Researcher: The target is a DUF1878 family protein from Bacillaceae.

Target sequence: MEKLKVNAMEGNSSMDEFIGRIEKIEYYQTLLLKMVEEDHMPFYQMVIKEQLSKEDVDEILSICEKLSIKLEEQKAEGLLVFTPLLIEFSKTIQFKMNVKDTVTAMLKQQMYTPLMEEFMKLLK

Starting minibinder: SGIDEIIELIDAQLREIERLERENAEMIRANPDRREELEELREAIAGLRRFLEEIKAKADRARAAEAQ

Predicted complex (target, then binder):
């Protein structure tokens, strides 16, 4: 979707902030619609409660995708313990959301389930 | 209480929309030379309000059905 940033003029941080607030609500509306139409979406609920932007969520999902690929590669190599993957995940998200709460919410929402199951074993 | 929490989140967004509407109106009054672009933002905000009110109505119906 084309952003209103085309008119982000000359480093006017007040206007950029204003447009960013509009864009955040636009994003949240897509999540809220899903939450009303579908069962139990605790990760999306956390996103709105914690005031994460779409960029924040995209970064989290990107690291989850990367680590899920690594997990399958490491399993194929015969590894059984995946602590370094959890460390990398934690470094990415620890200042945005609680690590264990995020893993719990993503499991309940059925996001990246093999990865989150391994993380939950380690977070026990 | 799951739908109640969703309704609370929707209401929080509606309150933010009200703040944006007020700020946008102030910007329009203070910046007549930028009126066209600020009115485009007003229309965008109005669109967000309409869609969010539709979501709220859907959530209210879901809550009412749950209470029955």
């Amino acid at each position: 979707m084309e952003k209103l940033k085309v008119n982000a003029m000359e480093g006017n941080s007040s206007m950029d902030e204003f447009i960013g607030r509009i864009e955040k609500i636009e994003y949240y509306q897509t999540l809220l619609l899903k939450m009303v139409e579908e069962d139990h979406m605790p990760f999306y609920q956390m996103v709105i409660k914690e005031q994460l932007s779409k960029e924040d969520v995209d970064e989290i999902l990107s690291i989850c995708e990367k680590l899920s690929i690594k997990l399958e590669e490491q399993k194929a190599e015969g590894l059984l313990v995946f602590t370094p993957l959890l460390i990398e995940f934690s470094k990415t998200i620890q200042f945005k959301m609680n690590v264990k709460d995020t893993v719990t919410a993503m499991l309940k929402q059925q996001m990246y389930t093999p990865l989150m199951e391994e993380f939950m074993k380690l977070l026990k | 209480s799951g739908i109640d929490e969703i309704i609370e989140l929707i209401d929080a967004q509606l309150r933010e929309i009200e703040r944006l509407e007020r700020e946008n109106a102030e910007m329009i009054r203070a910046n007549p030379d930028r009126r066209e672009e600020l009115e485009e933002l007003r229309e965008a905000i109005a669109g967000l309000r309409r869609f969010l009110e539709e979501i709220k109505a859907k959530a209210d119906r879901a809550r009412a059905a749950e209470a029955q």

Modeller: All the structures and binding effects we discuss are computed, not measured.

Researcher: What does p.Arg34Gln do to the binder?

Modeller: Predicted binding is unchanged, so the starting design remains the baseline. This loop arginine only grazes the target's Asn12 and Met15, and glutamine only grazes Met9.

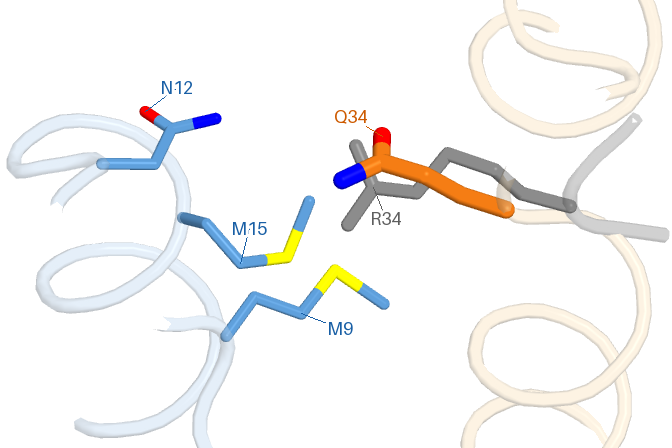
p.Arg34Gln with target Met9, Asn12 and Met15; close-ups show the old side chain in gray, the new in orange and target residues in blue. Here and below, any dashes link polar atoms that lie close in one sampled model; the text follows the consensus of the predictions, so the two can differ.

Researcher: And p.Leu48Ile/p.Leu52Met/p.Glu66Arg, all in helix 2?

Modeller: Predicted binding is improved, and this candidate becomes the baseline. Like leucine, Ile48 lies against the target's Ile22, Ile25 and Glu26 and makes a backbone hydrogen bond to Gln29, though it no longer packs against that residue. Met52 keeps leucine's contact with target Gln29 and also reaches Leu32. Arg66 brushes target Val36, where glutamate had no lasting contact. The methionine's reach may help, but no single mutation can take the credit.

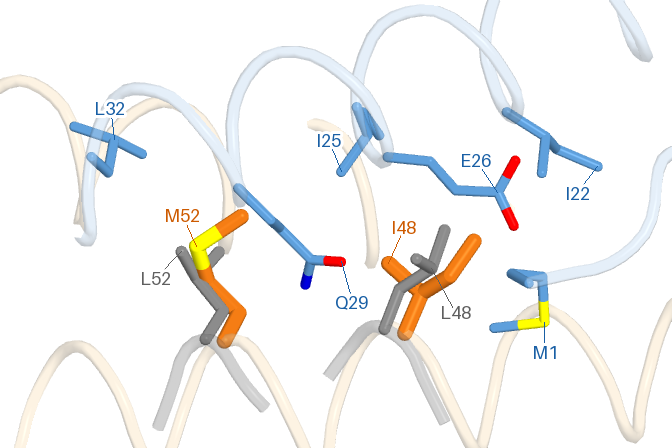
p.Leu48Ile/p.Leu52Met with target Ile22, Ile25, Glu26, Gln29 and Leu32.

Researcher: What about p.Glu37Asn/p.Leu38Ser/p.Met52Leu?

Modeller: There is no real change in predicted binding, and the baseline stays. In helix 2, position 37 loses its contact with target Asn7, and position 38 its faint one with Met15. Leu52 keeps target Gln29 but gives up Leu32, so the methionine's extra reach seems dispensable, at least in this combination.

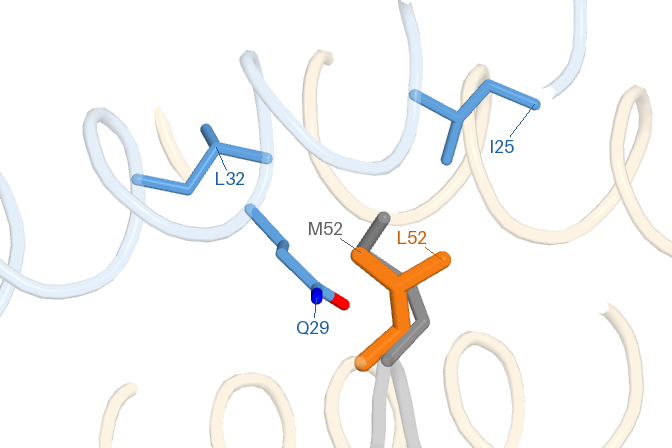
p.Met52Leu with target Ile25, Gln29 and Leu32.

Researcher: How does p.Ile48Asn fare?

Modeller: It is expected to bind about as well, and is not kept. The polar asparagine leaves the target's Ile22 and Glu26 but retains Ile25 and the backbone hydrogen bond to Gln29. Binder Leu38 and Leu41 pick up target Met15 and Ile19, respectively, which may compensate.

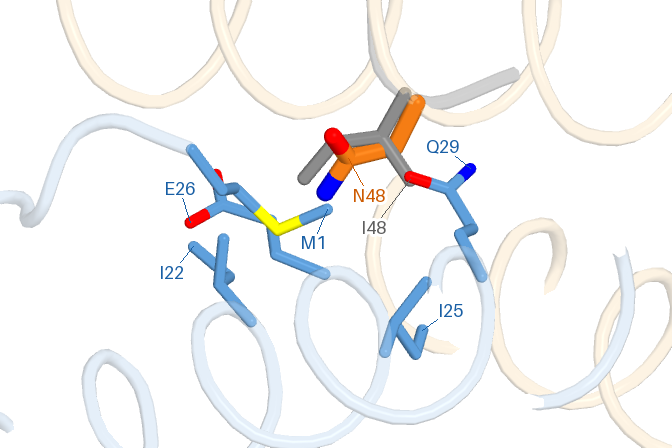
p.Ile48Asn with target Ile22, Ile25, Glu26 and Gln29.

Researcher: Next is p.Leu20Tyr/p.Arg34Leu/p.Phe51Asn.

Modeller: This is expected to be a far weaker binder, and is discarded. In helix 1, Leu20 nestles among the target's Phe18, Arg21 and Ile22, whereas tyrosine meets Ser14 and Phe18. Leu34 gains packing against target Met15. In helix 2, Asn51 trades phenylalanine's packing against target Gln29 and Leu33 for a hydrogen bond to Gln29. The binder shifts, and helix 1 loses contacts with target Tyr28 and Gln45. Tyrosine may be too bulky here, though the mutations' effects cannot be separated.

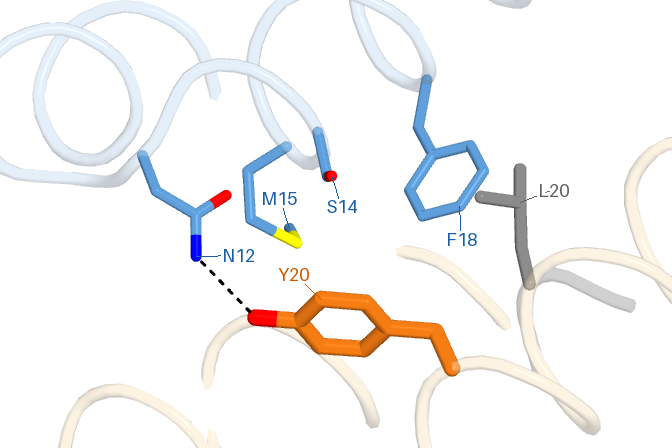
p.Leu20Tyr with target Ser14, Met15 and Phe18, the old binder laid onto the new pose.

Researcher: What happens with p.Leu9Arg?

Modeller: Predicted binding is reduced, so leucine stays. From helix 1 it packs against the target's Gln45 and Ile48, while arginine lies against Lys49 instead. The likely cost is lost hydrophobic packing, along with a positive charge placed beside a lysine.

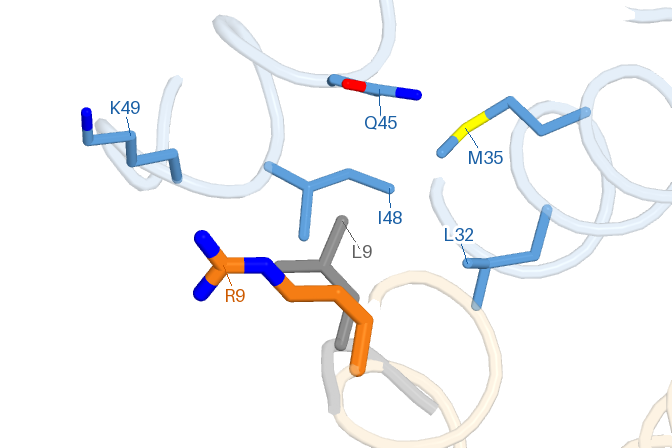
p.Leu9Arg with target Gln45, Ile48 and Lys49.

Researcher: And p.Asn24Tyr?

Modeller: Predicted binding holds steady, as does the baseline. Both side chains at this helix 1 position merely skim target Phe18, so the added ring finds little to pack against.

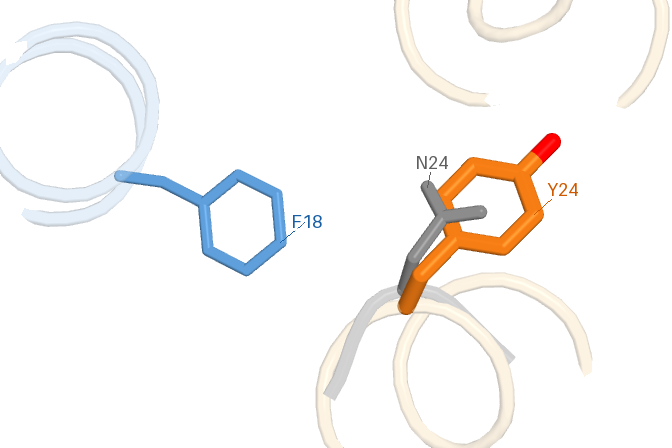
p.Asn24Tyr with target Phe18.

Researcher: How about p.Ile48Phe?

Modeller: It leaves predicted binding about the same and is not adopted. Phenylalanine covers the target's Ile22, Ile25 and Glu26 as isoleucine does, without the backbone hydrogen bond to Gln29. The site appears to accept quite different side chains.

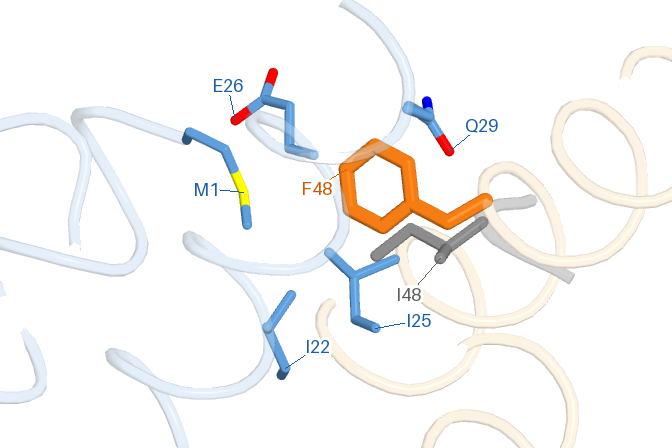
p.Ile48Phe with target Ile22, Ile25, Glu26 and Gln29.

Researcher: What does p.Gly2Tyr do?

Modeller: It gives what is expected to be a stronger binder, and the new baseline. At the start of helix 1, glycine makes no lasting contact. Tyrosine packs against the target's Asp39, His40 and Gln45 and hydrogen bonds to the backbone of Met35 and Met41. Its ring and polar tip plausibly suit this loop, which offers both packing surface and accessible backbone.

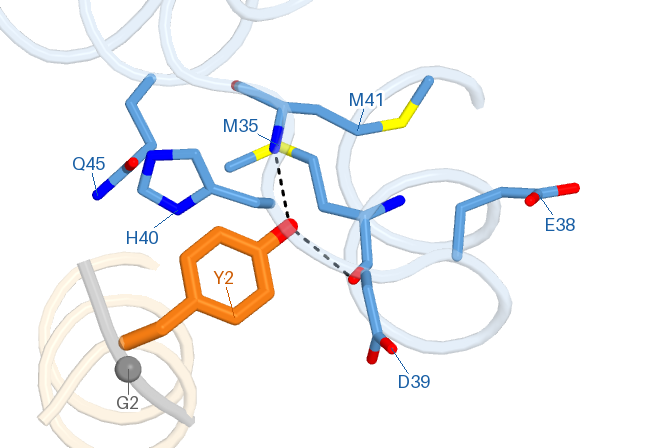
p.Gly2Tyr with target Met35, Asp39, His40, Met41 and Gln45.

Researcher: And p.Ile48Asn on this baseline?

Modeller: Again, predicted binding is unchanged, and isoleucine stays. Asparagine loses target Ile22 but keeps Ile25, Glu26 and the backbone hydrogen bond to Gln29. Binder Leu41 now reaches target Ile19 and Ile22, perhaps making up the difference.

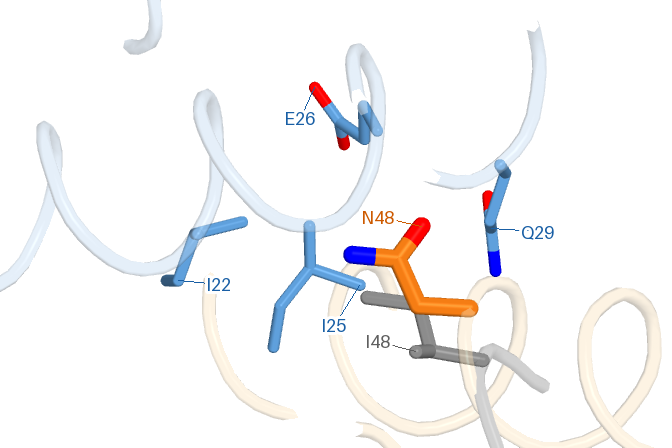
p.Ile48Asn with target Ile22, Ile25, Glu26 and Gln29.

Researcher: What about p.Arg34Gln here?

Modeller: It makes no appreciable difference to predicted binding and is left out. Either residue just brushes target Met15, which suggests a peripheral role for this loop position.

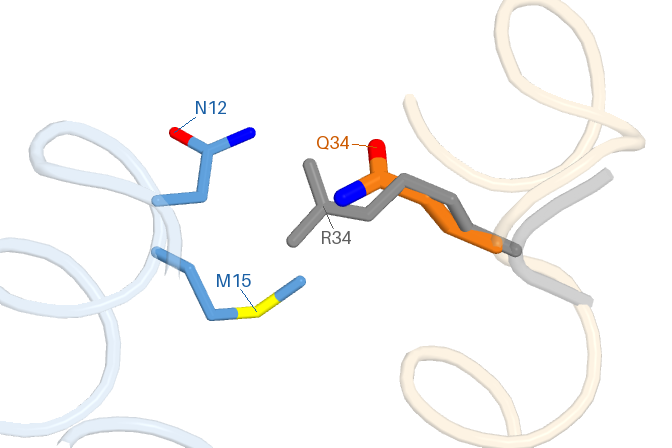
p.Arg34Gln with target Asn12 and Met15, the old binder laid onto the new pose.

Researcher: Next is p.Ile6Thr.

Modeller: Predicted binding is improved, and the mutation joins the baseline. In helix 1, isoleucine packs against the target's Met35 and Gln45, while threonine keeps only Met35. Binder Glu5 gains a salt bridge to target Lys49. The smaller side chain may let the helix settle differently, but its own contacts do not explain the gain.

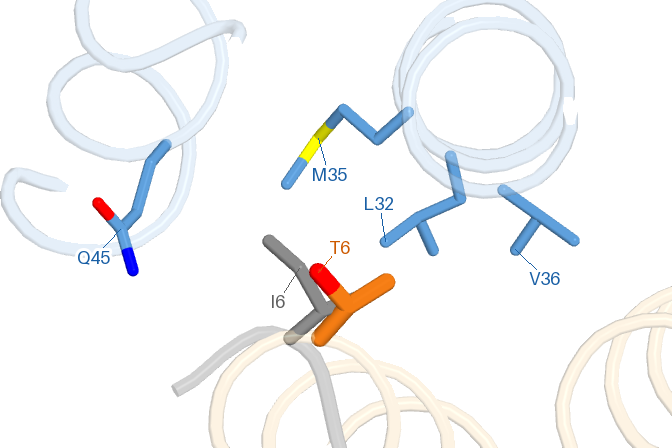
p.Ile6Thr with target Met35 and Gln45.

Researcher: How does p.Tyr2Ser compare?

Modeller: Predicted binding is about level, and tyrosine is retained. Serine only grazes the target's Asp39 and His40, giving up tyrosine's packing and hydrogen bonds, and binder Glu5 loses its salt bridge. Meanwhile, binder Leu9 regains target Gln45, and binder Phe51 and Ile55 regain Leu33. That may offset the losses; in any case, tyrosine looks replaceable on this baseline.

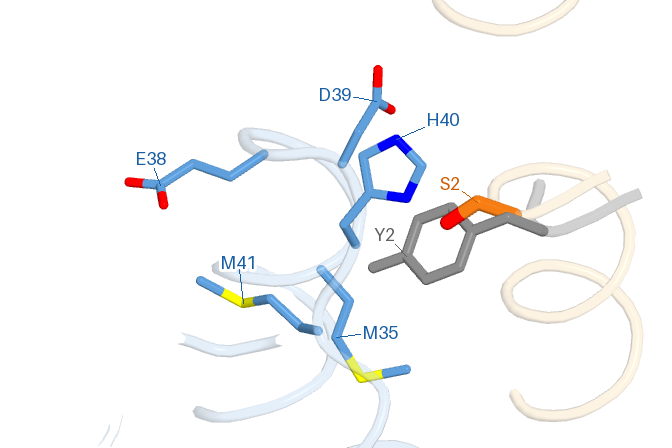
p.Tyr2Ser with target Met35, Asp39, His40 and Met41.

Researcher: And p.Ile55Phe?

Modeller: Predicted binding is sharply reduced, so the baseline stands. From helix 2, isoleucine packs against the target's Gln29 and Leu32, and phenylalanine adds Leu33. However, binder Ala59 loses target Val36, and binder Ile48 loses Ile22. The ring may wedge the helices apart, costing more than it adds.

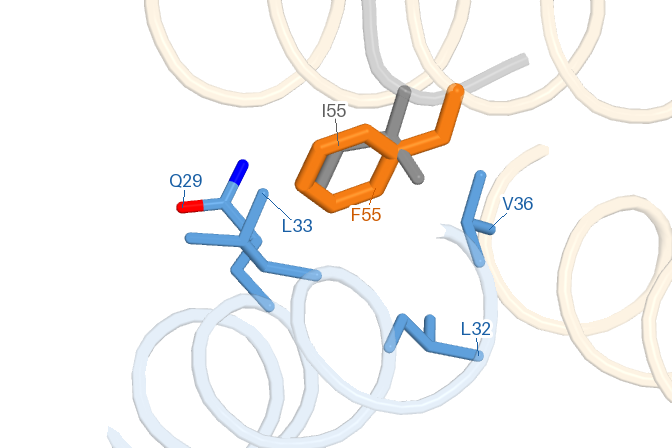
p.Ile55Phe with target Gln29, Leu32, Leu33 and Val36.

Researcher: What about p.Tyr2Glu/p.Thr6Ile/p.Ile48Leu?

Modeller: This candidate is expected to be a weaker binder and is set aside. Glu2 hydrogen bonds to the backbone of target His40, but loses tyrosine's packing and puts a negative charge near Asp39. Ile6 still meets target Met35, Leu48 keeps isoleucine's contacts, and binder Glu5 loses its salt bridge. Charge repulsion and undoing the helpful threonine are both plausible causes.

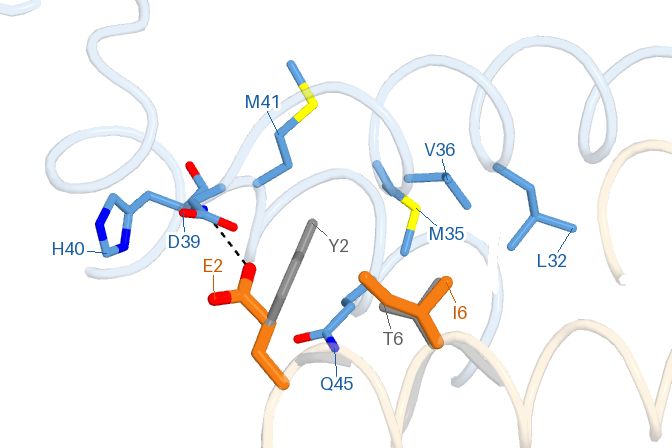
p.Tyr2Glu/p.Thr6Ile with target Met35, Asp39, His40 and Met41.

Researcher: And p.Met27Gln/p.Phe51Met/p.Ile55Phe?

Modeller: The result is reduced predicted binding, and none of these is kept. Gln27, in helix 1, loses methionine's contact with target Phe18, while Met51 rests against Gln29 as phenylalanine does. Phe55 again adds target Leu33, while binder Ala59 loses Val36 and binder Ile48 loses Ile22 and Ile25. Phe55 is the likeliest cause, given its effect alone, although the drop is smaller here.

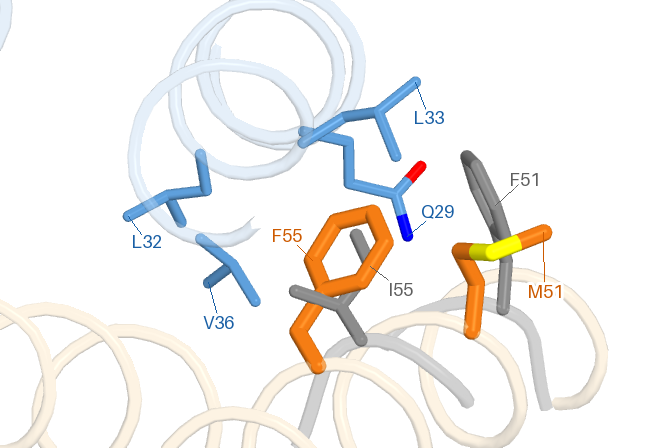
p.Phe51Met/p.Ile55Phe with target Gln29, Leu32, Leu33 and Val36.

Researcher: What does p.Glu23Lys do?

Modeller: Predicted binding is essentially unchanged, and glutamate stays. In helix 1, lysine keeps the packing against target Phe18 but loses the salt bridge to Arg21, so that charge pair seems to matter little.

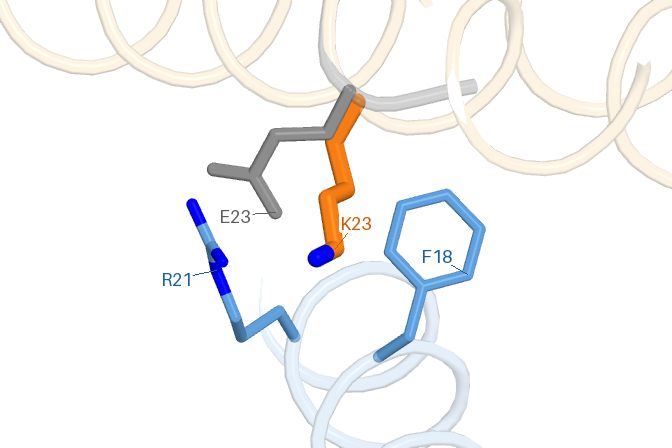
p.Glu23Lys with target Phe18 and Arg21.

Researcher: Which design comes out best overall?

Modeller: The one carrying p.Gly2Tyr/p.Ile6Thr/p.Leu48Ile/p.Leu52Met/p.Glu66Arg. It is expected to be a far stronger binder than the start, and its interface is predicted with confidence. In this model, binder Arg66 also forms a salt bridge with target Asp39.

Final sequence: SYIDETIELIDAQLREIERLERENAEMIRANPDRREELEELREAIAGIRRFMEEIKAKADRARAARAQ

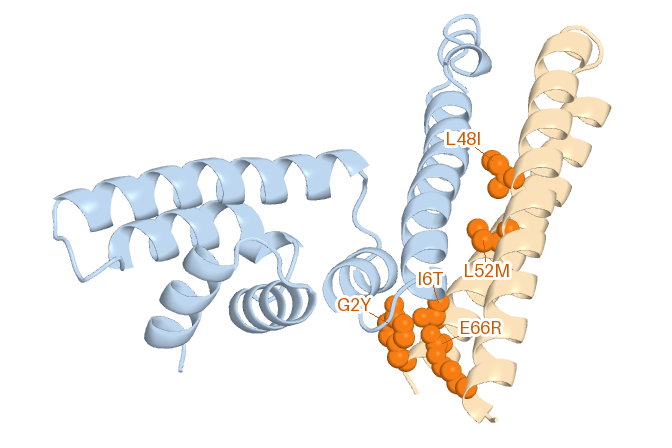
The final complex, with the target in pale blue, the binder in pale orange and side chains that differ from the start as orange spheres.

Researcher: So what does this target want from a binder?

Modeller: The predictions favor hydrophobic side chains of moderate size along the target helix bearing Phe18, Ile22, Ile25, Leu32 and Val36. The binder's Ile10, Ile17, Leu20, Leu41, Ile45, Met52, Ile55 and Ala59 cover that stripe, though several are never varied. The clearest preferences are for aliphatic residues at binder position 9, against target Ile48, and at position 55, against Gln29 and Leu32.

Near target Met35 and the following loop, the predictions favor threonine over isoleucine at binder position 6, and tyrosine over glycine at position 2, where serine does about as well once Thr6 is present. Binder positions 23, 24, 34 and 48 tolerate the single mutations tried.

They argue against arginine at position 9 and phenylalanine at 55. Less certainly, since these come only in combinations, they discourage a negative charge at position 2, beside target Asp39, and a bulky ring at 20.